# A nanobody against a helix-turn-helix regulator

An arginine sits in a loop just past the end of a helix, offering a binder a positive charge, a long aliphatic stem and a backbone carbonyl. It belongs to our target, a helix-turn-helix transcriptional regulator from Pseudomonadota. Every structure and outcome here is a computer prediction, untested by experiment.

The target: MENYSCFALDRTFAALSEPTRRTILNQLVRGQEVTVTELARHLPIKLPTVLKHLNVLTQAGLVEREKRGRTVRVRLTPDPLKEAADWLTRYEGFWTQSLDRLTEIAEAREDAKRSSERKSPPKARGRS

The starting nanobody: EVQLVESGGGLVQAGGSLRLSCVASGITIRGRIMAWYRQPPGNERDWVATILGIFIDYADSVKGRFTVSRDNAKNTLYLQMNSLEPEDTATYYCWDLHKKIWGQGTLVTVSS

Modelled complex:
């Protein structure tokens, strides 16, 4: 598990580090299944480059491709994104603890403007 | 067996608010990629919002008016709909991207 998670996370974050691949994933995260042709139409790059991006996403396990007649459909395989989001959330508590010391100083200033108690960074999203 | 059951739909005046619920069974919704869709009468299903862990993305037509939230203890996904407009009239569906299943839907009717 640990070796698999680290290796898979590396591929996931490497795949996410490129803007075009993030644009492709945004369309698919909406639960849409799109054709390769539709993806290429909405991107300022040529079809061979779109296919290279899709290969990277496929190798990271982030998309699946299925040939249906003359078209190739692309859809999200969501588990690696869930794993990456879980990993980021796991570190949220670490940053919250470090920021609490700074927040104590800032709260002396903010009490002049606000009277309501607020949760420091953990209020933002809670745990998940 | 995995099921998603939507509720909370009804008739509401323009400018009003409703909160929809999607109760899941057979899966634990924590951290899962889930979405809300809607199907206006006589039209295809339109994407409304997707939740990915703590990240949420909304269709432009609902940004600022709709809010998705998740209650892990109740295994329930919510859609808070404010400032409702007649064009929001639709059957609203919950979607689980992992199992690729839909709920049965709940009808929202917004009158002017």
């Amino acid at each position: 598990m640990e070796n698999y998670s680290c290796f898979a996370l590396d591929r996931t974050f490497a795949a996410l580090s490129e803007p075009t691949r993030r644009t492709i994933l945004n369309q698919l995260v909406r639960g849409q299944e799109v054709t390769v042709t539709e993806l290429a139409r909405h991107l300022p790059i040529k079809l061979p480059t779109v296919l290279k991006h899709l290969n990277v996403l496929t190798q990271a396990g982030l998309v699946e491709r299925e040939k249906r007649g003359r078209t190739v459909r692309v859809r999200l395989t969501p588990d690696p994104l869930k794993e990456a989001a879980d990993w980021l959330t796991r570190y949220e508590g670490f940053w919250t603890q470090s920021l609490d010391r700074l927040t104590e100083i800032a709260e002396a200033r903010e009490d002049a403007k606000r009277s309501s108690e607020r949760k420091s960074p953990p209020k933002a999203r809670g745990r998940s | 067996e995995v099921q998603l059951v939507e509720s909370g739909g009804g008739l509401v005046q323009a400018g009003g608010s409703l909160r929809l619920s999607c109760v899941a069974s057979g899966i634990t919704i924590r951290g899962r990629i889930m979405a809300w869709y809607r199907q206006p009468p006589g039209n295809e299903r339109d994407w409304v919002a997707t939740i990915l862990g703590i990240f949420i993305d909304y269709a432009d037509s609902v940004k600022g008016r709709f809010t998705v939230s998740r209650d892990n203890a109740k295994n329930t996904l919510y859609l808070q709909m404010n400032s409702l407009e007649p064009e929001d009239t639709a059957t609203y569906y919950c979607w689980d991207l992992h199992k690729k299943i839909w709920g049965q839907g709940t009808l929202v009717t917004v009158s002017s």

Numbering runs sequentially along each chain, without an antibody scheme. The arginine is target R30, and the nanobody has an R30 of its own. Edits always refer to the nanobody.

At the outset, nanobody W47 lies against target R30, and nanobody Y37 hydrogen-bonds to the backbone of target R30 and G31. The three binding loops, CDR1 to CDR3, meet target V29 and a helix that includes P78, D79, L81 and K82. Each mutant is made from the running best, initially this design, and compared with it.

## CDR2 and its neighbours

What happens with L52→V, I54→W and H98→Y together? In CDR2, L52 rests on target L81 and I54 grazes target T89, while H98 in CDR3 lies against target P78 and K82 and hydrogen-bonds to D79. The mutant is predicted to bind far more weakly, and has no reliable placement on the target. Disturbing the histidine's hydrogen bond could be costly, but no edit can be singled out.

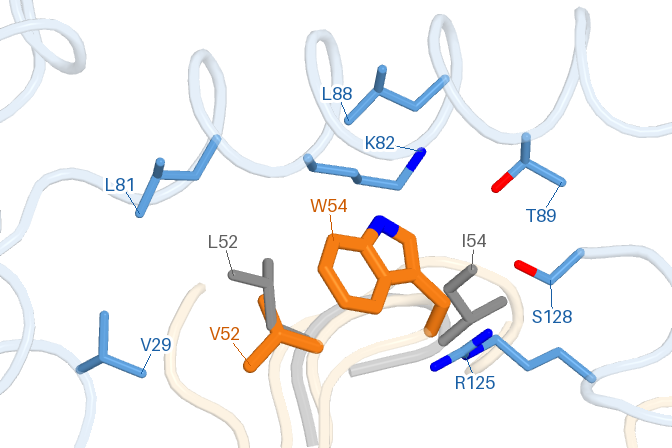
I54→W and L52→V overlaid on the earlier pose near target V29, L81 and T89, with old side chains gray, new ones orange and target residues blue. Throughout, dashed lines are the polar contacts of just the one model drawn; the text goes by what most predictions agree on, which may be fewer bonds.

How about R30→K, L52→Y and D57→T? Nanobody R30, in CDR1, brushes target K82, L52 sits on target L81, and D57, in CDR2, just reaches target R30. This set is predicted to be very harmful. The binding geometry becomes uncertain, so we have no new contacts to explain the loss.

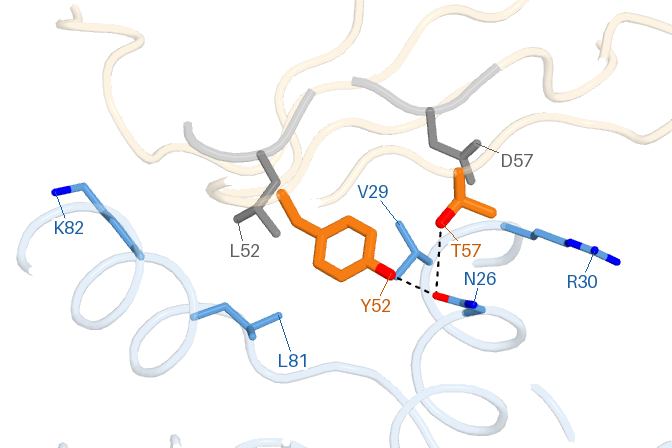
L52→Y and D57→T near target V29, R30 and L81.

Does L52→F alone change things, where the leucine meets target L81? It is predicted to impair binding, again without a trustworthy pose. Both side chains are hydrophobic, so the rigid ring may be hard to accommodate among its present neighbours.

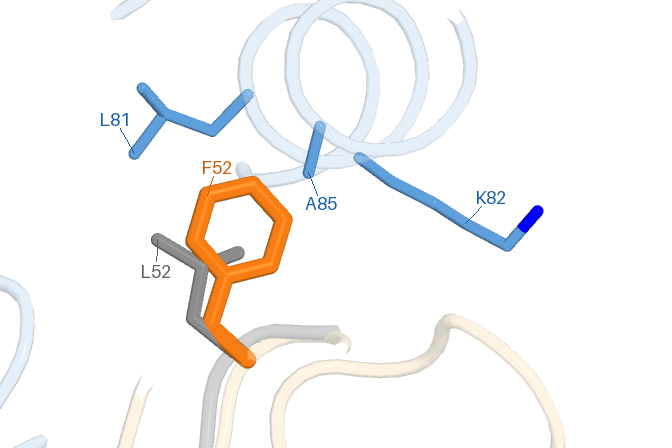
L52→F overlaid on the earlier pose beside target L81, K82 and A85.

What does D57→W do, replacing an aspartate at the fringe of target R30? The edit is predicted to be neutral, and the starting design stays. The tryptophan settles against target V29 while nanobody T50 loses its hold there, so one contact may simply replace another.

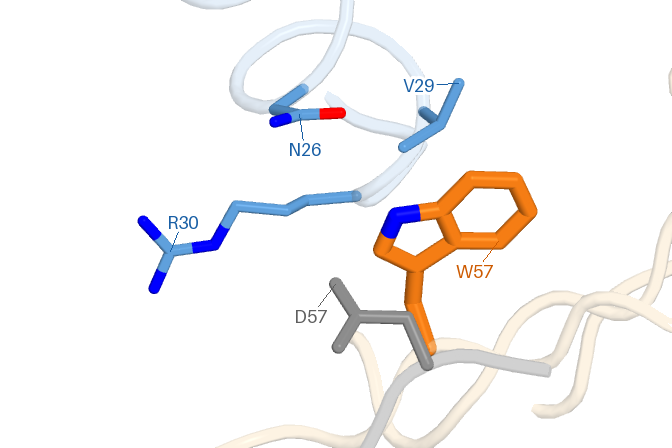
D57→W with target N26, V29 and R30.

Now take G31→E, R32→K and I54→F: what follows when the first two, in CDR1, only skim target K82 and the third skims target T89? Binding is predicted to be much weaker, and no dependable complex emerges. Those faint contacts do not explain so large a drop.

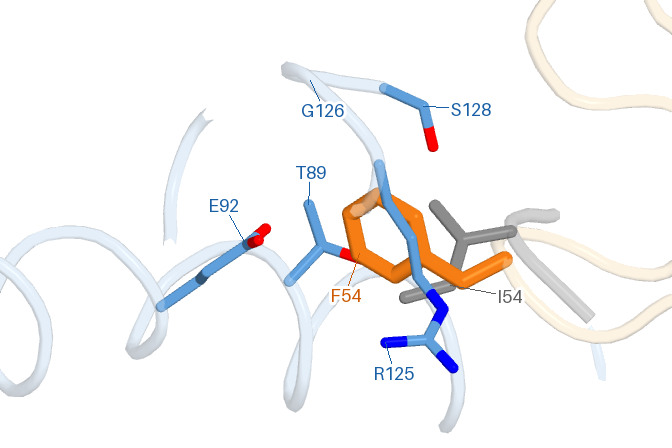
I54→F overlaid on the earlier pose near target T89 and E92.

## CDR3 and the target strand

Nanobody K100 in CDR3 lies near another positive charge, R75 on a target strand. What should we expect from K100→R? The mutant is predicted to bind more tightly and becomes the running best. The like charges remain close, but the arginine now lies along target R75 and hydrogen-bonds to the backbone of target L76. Its flat guanidinium group can stack and offers more hydrogen-bond donors than lysine, which probably offsets the repulsion.

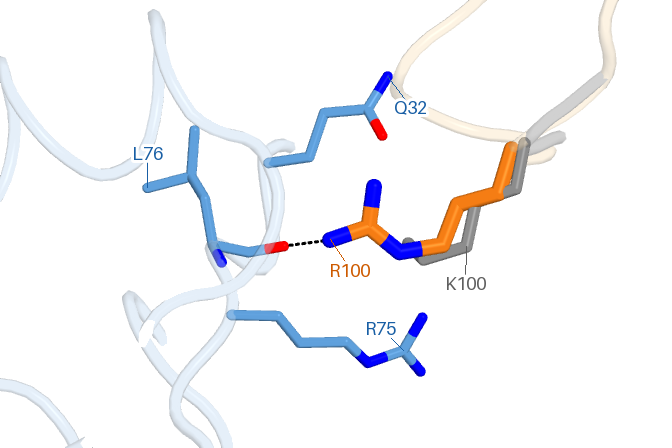
K100→R with target Q32, R75 and L76.

## CDR1, CDR2 and the target helices

In this running best, nanobody D57 forms a salt bridge with target R30, T50 in CDR2 rests on target V29, and R32 grazes target K82. How do R32→K, T50→A and D57→Y fare? They are predicted to be strongly deleterious, leaving the nanobody's position unresolved. Shortening T50 while removing the charge at 57 may loosen the hold on target V29 and R30, though the edits cannot be separated.

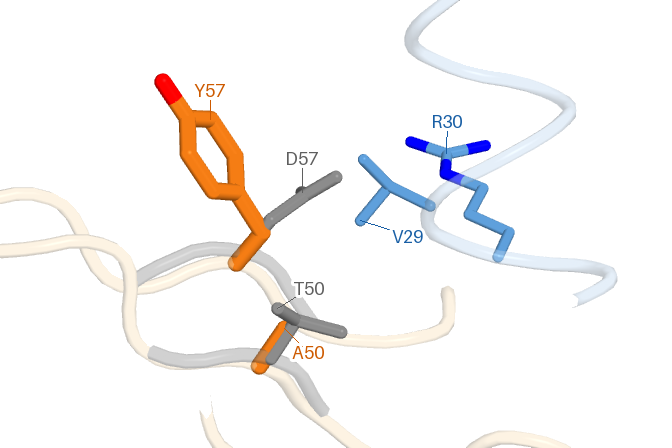
D57→Y and T50→A overlaid on the earlier pose beside target V29 and R30.

What of G31→S, R32→G and T50→I? Nanobody G31 lightly meets target K82 and D86, R32 brushes K82, and T50 sits on target V29. The prediction is for greatly impaired binding, with no credible pose. Both mutants that replace T50 fare badly, which hints that the threonine matters, but each carries other edits.

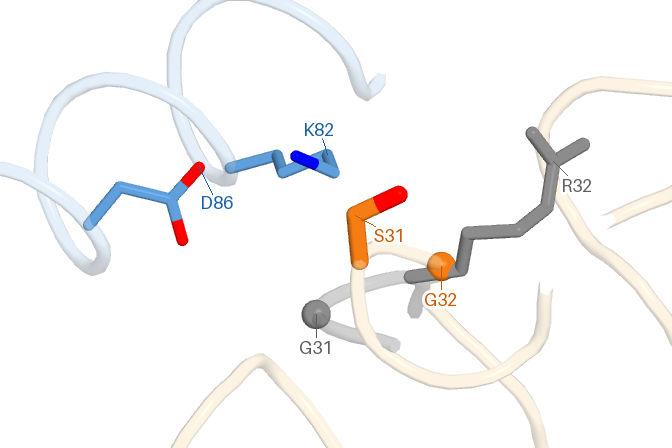
G31→S and R32→G overlaid on the earlier pose near target K82 and D86.

Does R32→H matter by itself, given the arginine's glancing contact with target K82? It is predicted to be harmless but brings no gain, so it is not kept. The histidine meets K82 just as lightly, suggesting that little here depends on arginine specifically.

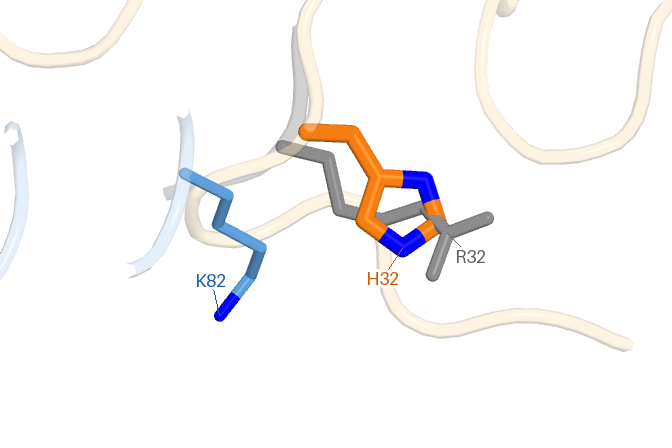
R32→H beside target K82.

Where do R32→E, I33→V and H98→F lead? Nanobody R32 skims target K82, I33 in CDR1 lies on target P78 and L81, and H98 contacts P78, D79 and K82. The mutant is predicted to bind more weakly, and its pose shifts. The glutamate finds no steady partner, the valine only grazes target A85, and the phenylalanine keeps K82 alone. Losing the packing around P78 and the hydrogen bond to D79 is a plausible cause.

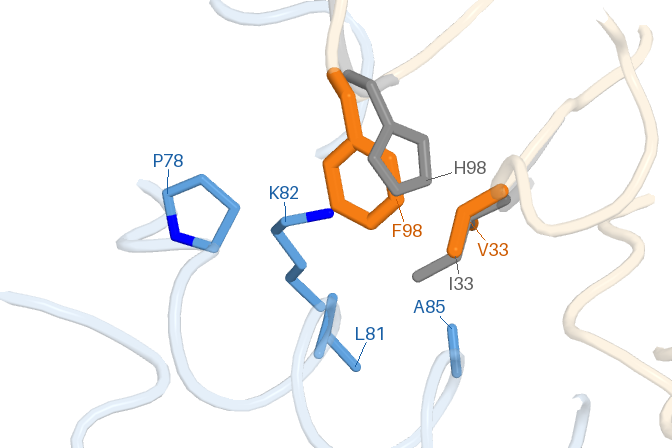
H98→F and I33→V near target P78, L81, K82 and A85, with the old binder overlaid on the new pose.

Nanobody G31 has no side chain and only just reaches target K82 and D86. What does G31→N do? It is predicted to be beneficial, and joins R100 in the running best. The asparagine rests on target A85 and hydrogen-bonds to D86 and T89, while nanobody R32 closes in on K82. Nanobody Y37 loses its bond to the target R30 backbone, and L52 leaves A85. A compact amide that both donates and accepts hydrogen bonds seems to suit this polar patch well enough to cover those losses.

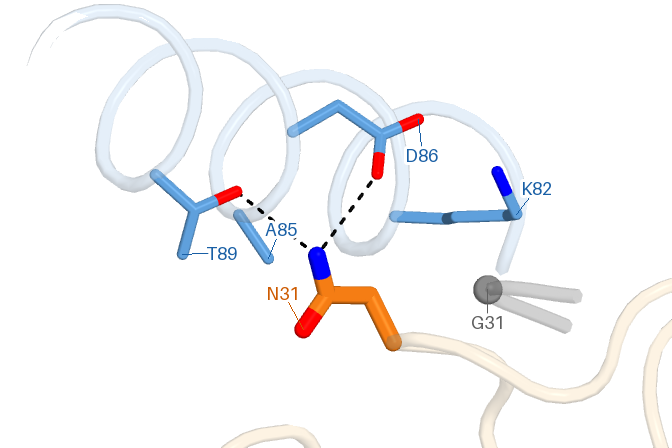
G31→N with target K82, A85, D86 and T89.

Nanobody R32 now lies against target K82, L52 skims target V29 and L81, and L97 in CDR3 skims target L76 and P78. What comes of R32→H, L52→F and L97→I? Together they are predicted to be harmful. The histidine keeps K82, the phenylalanine covers L81 and A85, and the isoleucine meets P78. However, nanobody I33 loses target L81 and nanobody W102 loses target Q32, so the new packing may come at the expense of the old.

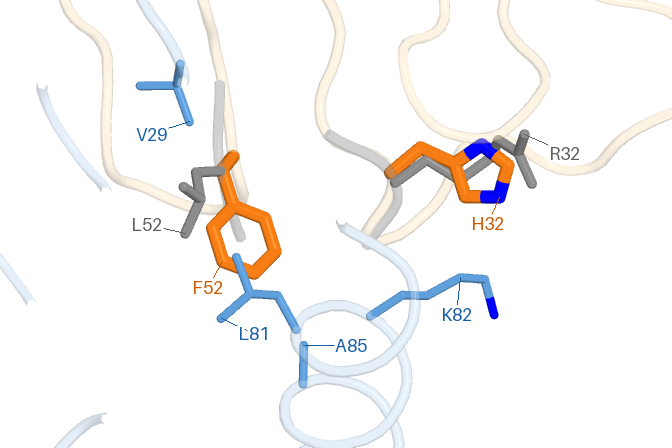
L52→F and R32→H near target V29, L81, K82 and A85.

## The hydrophobic patch around target L81

How does I33→M fare in place of an isoleucine that rests on target P78 and L81? Predicted binding is about the same, and the running best stands. The longer, flexible methionine keeps P78 and reaches target V29 and L76, but gives up L81. The salt bridge from nanobody D57 to target R30 also goes, so gains and losses appear to cancel.

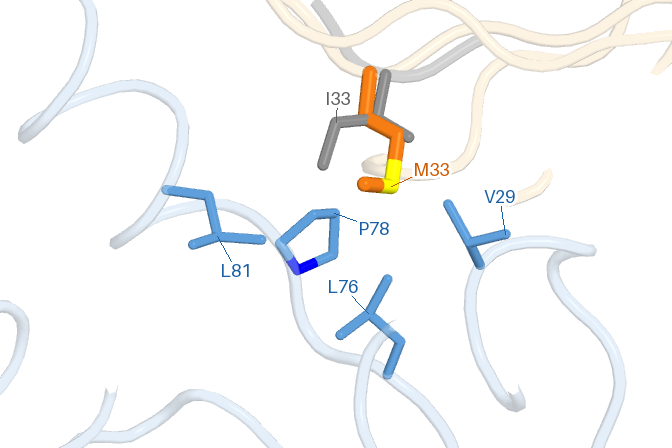
I33→M among target V29, L76, P78 and L81.

And L52→V, where the leucine only brushes target V29 and L81? This edit is predicted to be neutral and is left behind. The valine retains just a faint contact with V29. The leucine was probably contributing little in this design.

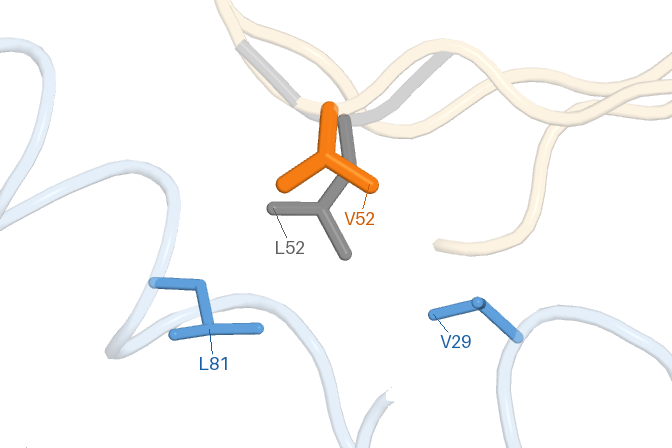
L52→V near target V29 and L81.

## Both ends of the site

What happens with N31→Y, replacing the asparagine that sits on target A85 and hydrogen-bonds to D86 and T89? It is predicted to impair binding severely, and no reliable pose remains. A large ring probably cannot place its hydroxyl where the short amide makes its bonds.

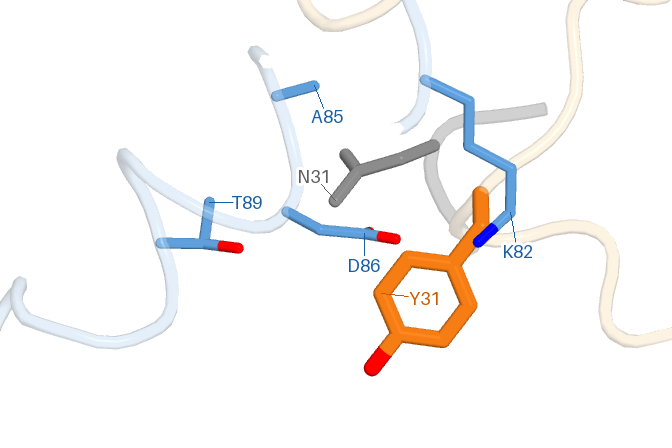
N31→Y overlaid on the earlier pose near target A85, D86 and T89.

What do I33→M, L52→F and D57→W do together? Nanobody I33 rests on target P78 and L81, L52 grazes target V29 and L81, and D57 pairs with target R30. The mutant is predicted to bind far more tightly and becomes the running best.

The methionine now covers target L76 and P78, the phenylalanine L81 and A85, and the tryptophan V29. Nanobody Y37 regains the target R30 backbone and meets target Q32, which nanobody W95 and W102 release, with W95 moving onto target G31. None of these edits helped when tried alone, albeit on differing backgrounds. Perhaps methionine vacates L81 and makes room for the ring that crowded isoleucine, but the credit belongs to the combination.

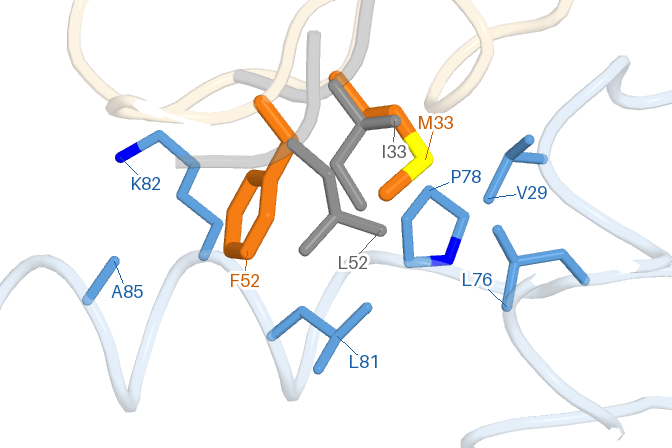
I33→M and L52→F among target V29, L76, P78, L81 and A85.

## What the target asks of a binder

The best design overall carries G31→N, I33→M, L52→F, D57→W and K100→R. Its modelled interface is confident, and it is predicted to bind far more tightly than the start.

Its sequence: EVQLVESGGGLVQAGGSLRLSCVASGITIRNRMMAWYRQPPGNERDWVATIFGIFIWYADSVKGRFTVSRDNAKNTLYLQMNSLEPEDTATYYCWDLHKRIWGQGTLVTVSS

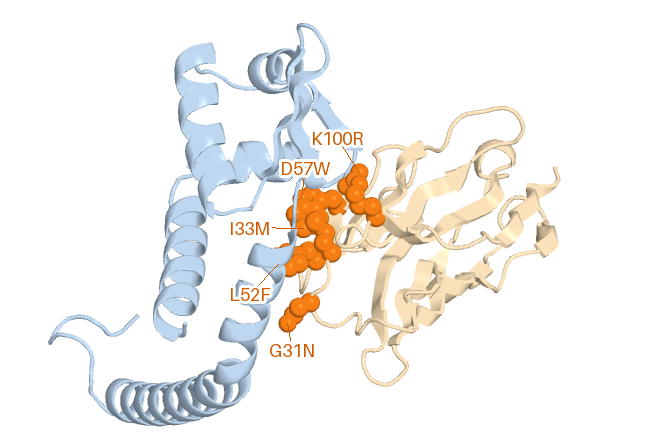
The final complex, with the target pale blue, the nanobody pale orange and side chains that differ from the start as orange spheres.

The predictions favor covering target V29, L76, P78, L81 and A85 with hydrophobic side chains chosen as a set: flexible methionine at nanobody position 33, with aromatic rings at 52 and 57. Around that core they favor a short amide at 31 for target D86 and T89, and arginine at 100 alongside target R75, where it ends up bonding to the target G31 backbone.

Several original nanobody residues also carry the modelled interface, though none is tested by a single edit. H98 bonds to target D79, T50 holds target V29 through packing and a backbone hydrogen bond, and Y37 and W47 engage target R30, whose salt bridge the final design does without.

The predictions argue against tyrosine at nanobody position 31, against phenylalanine at 52 without accompanying changes, and, more tentatively, against replacing T50 or H98.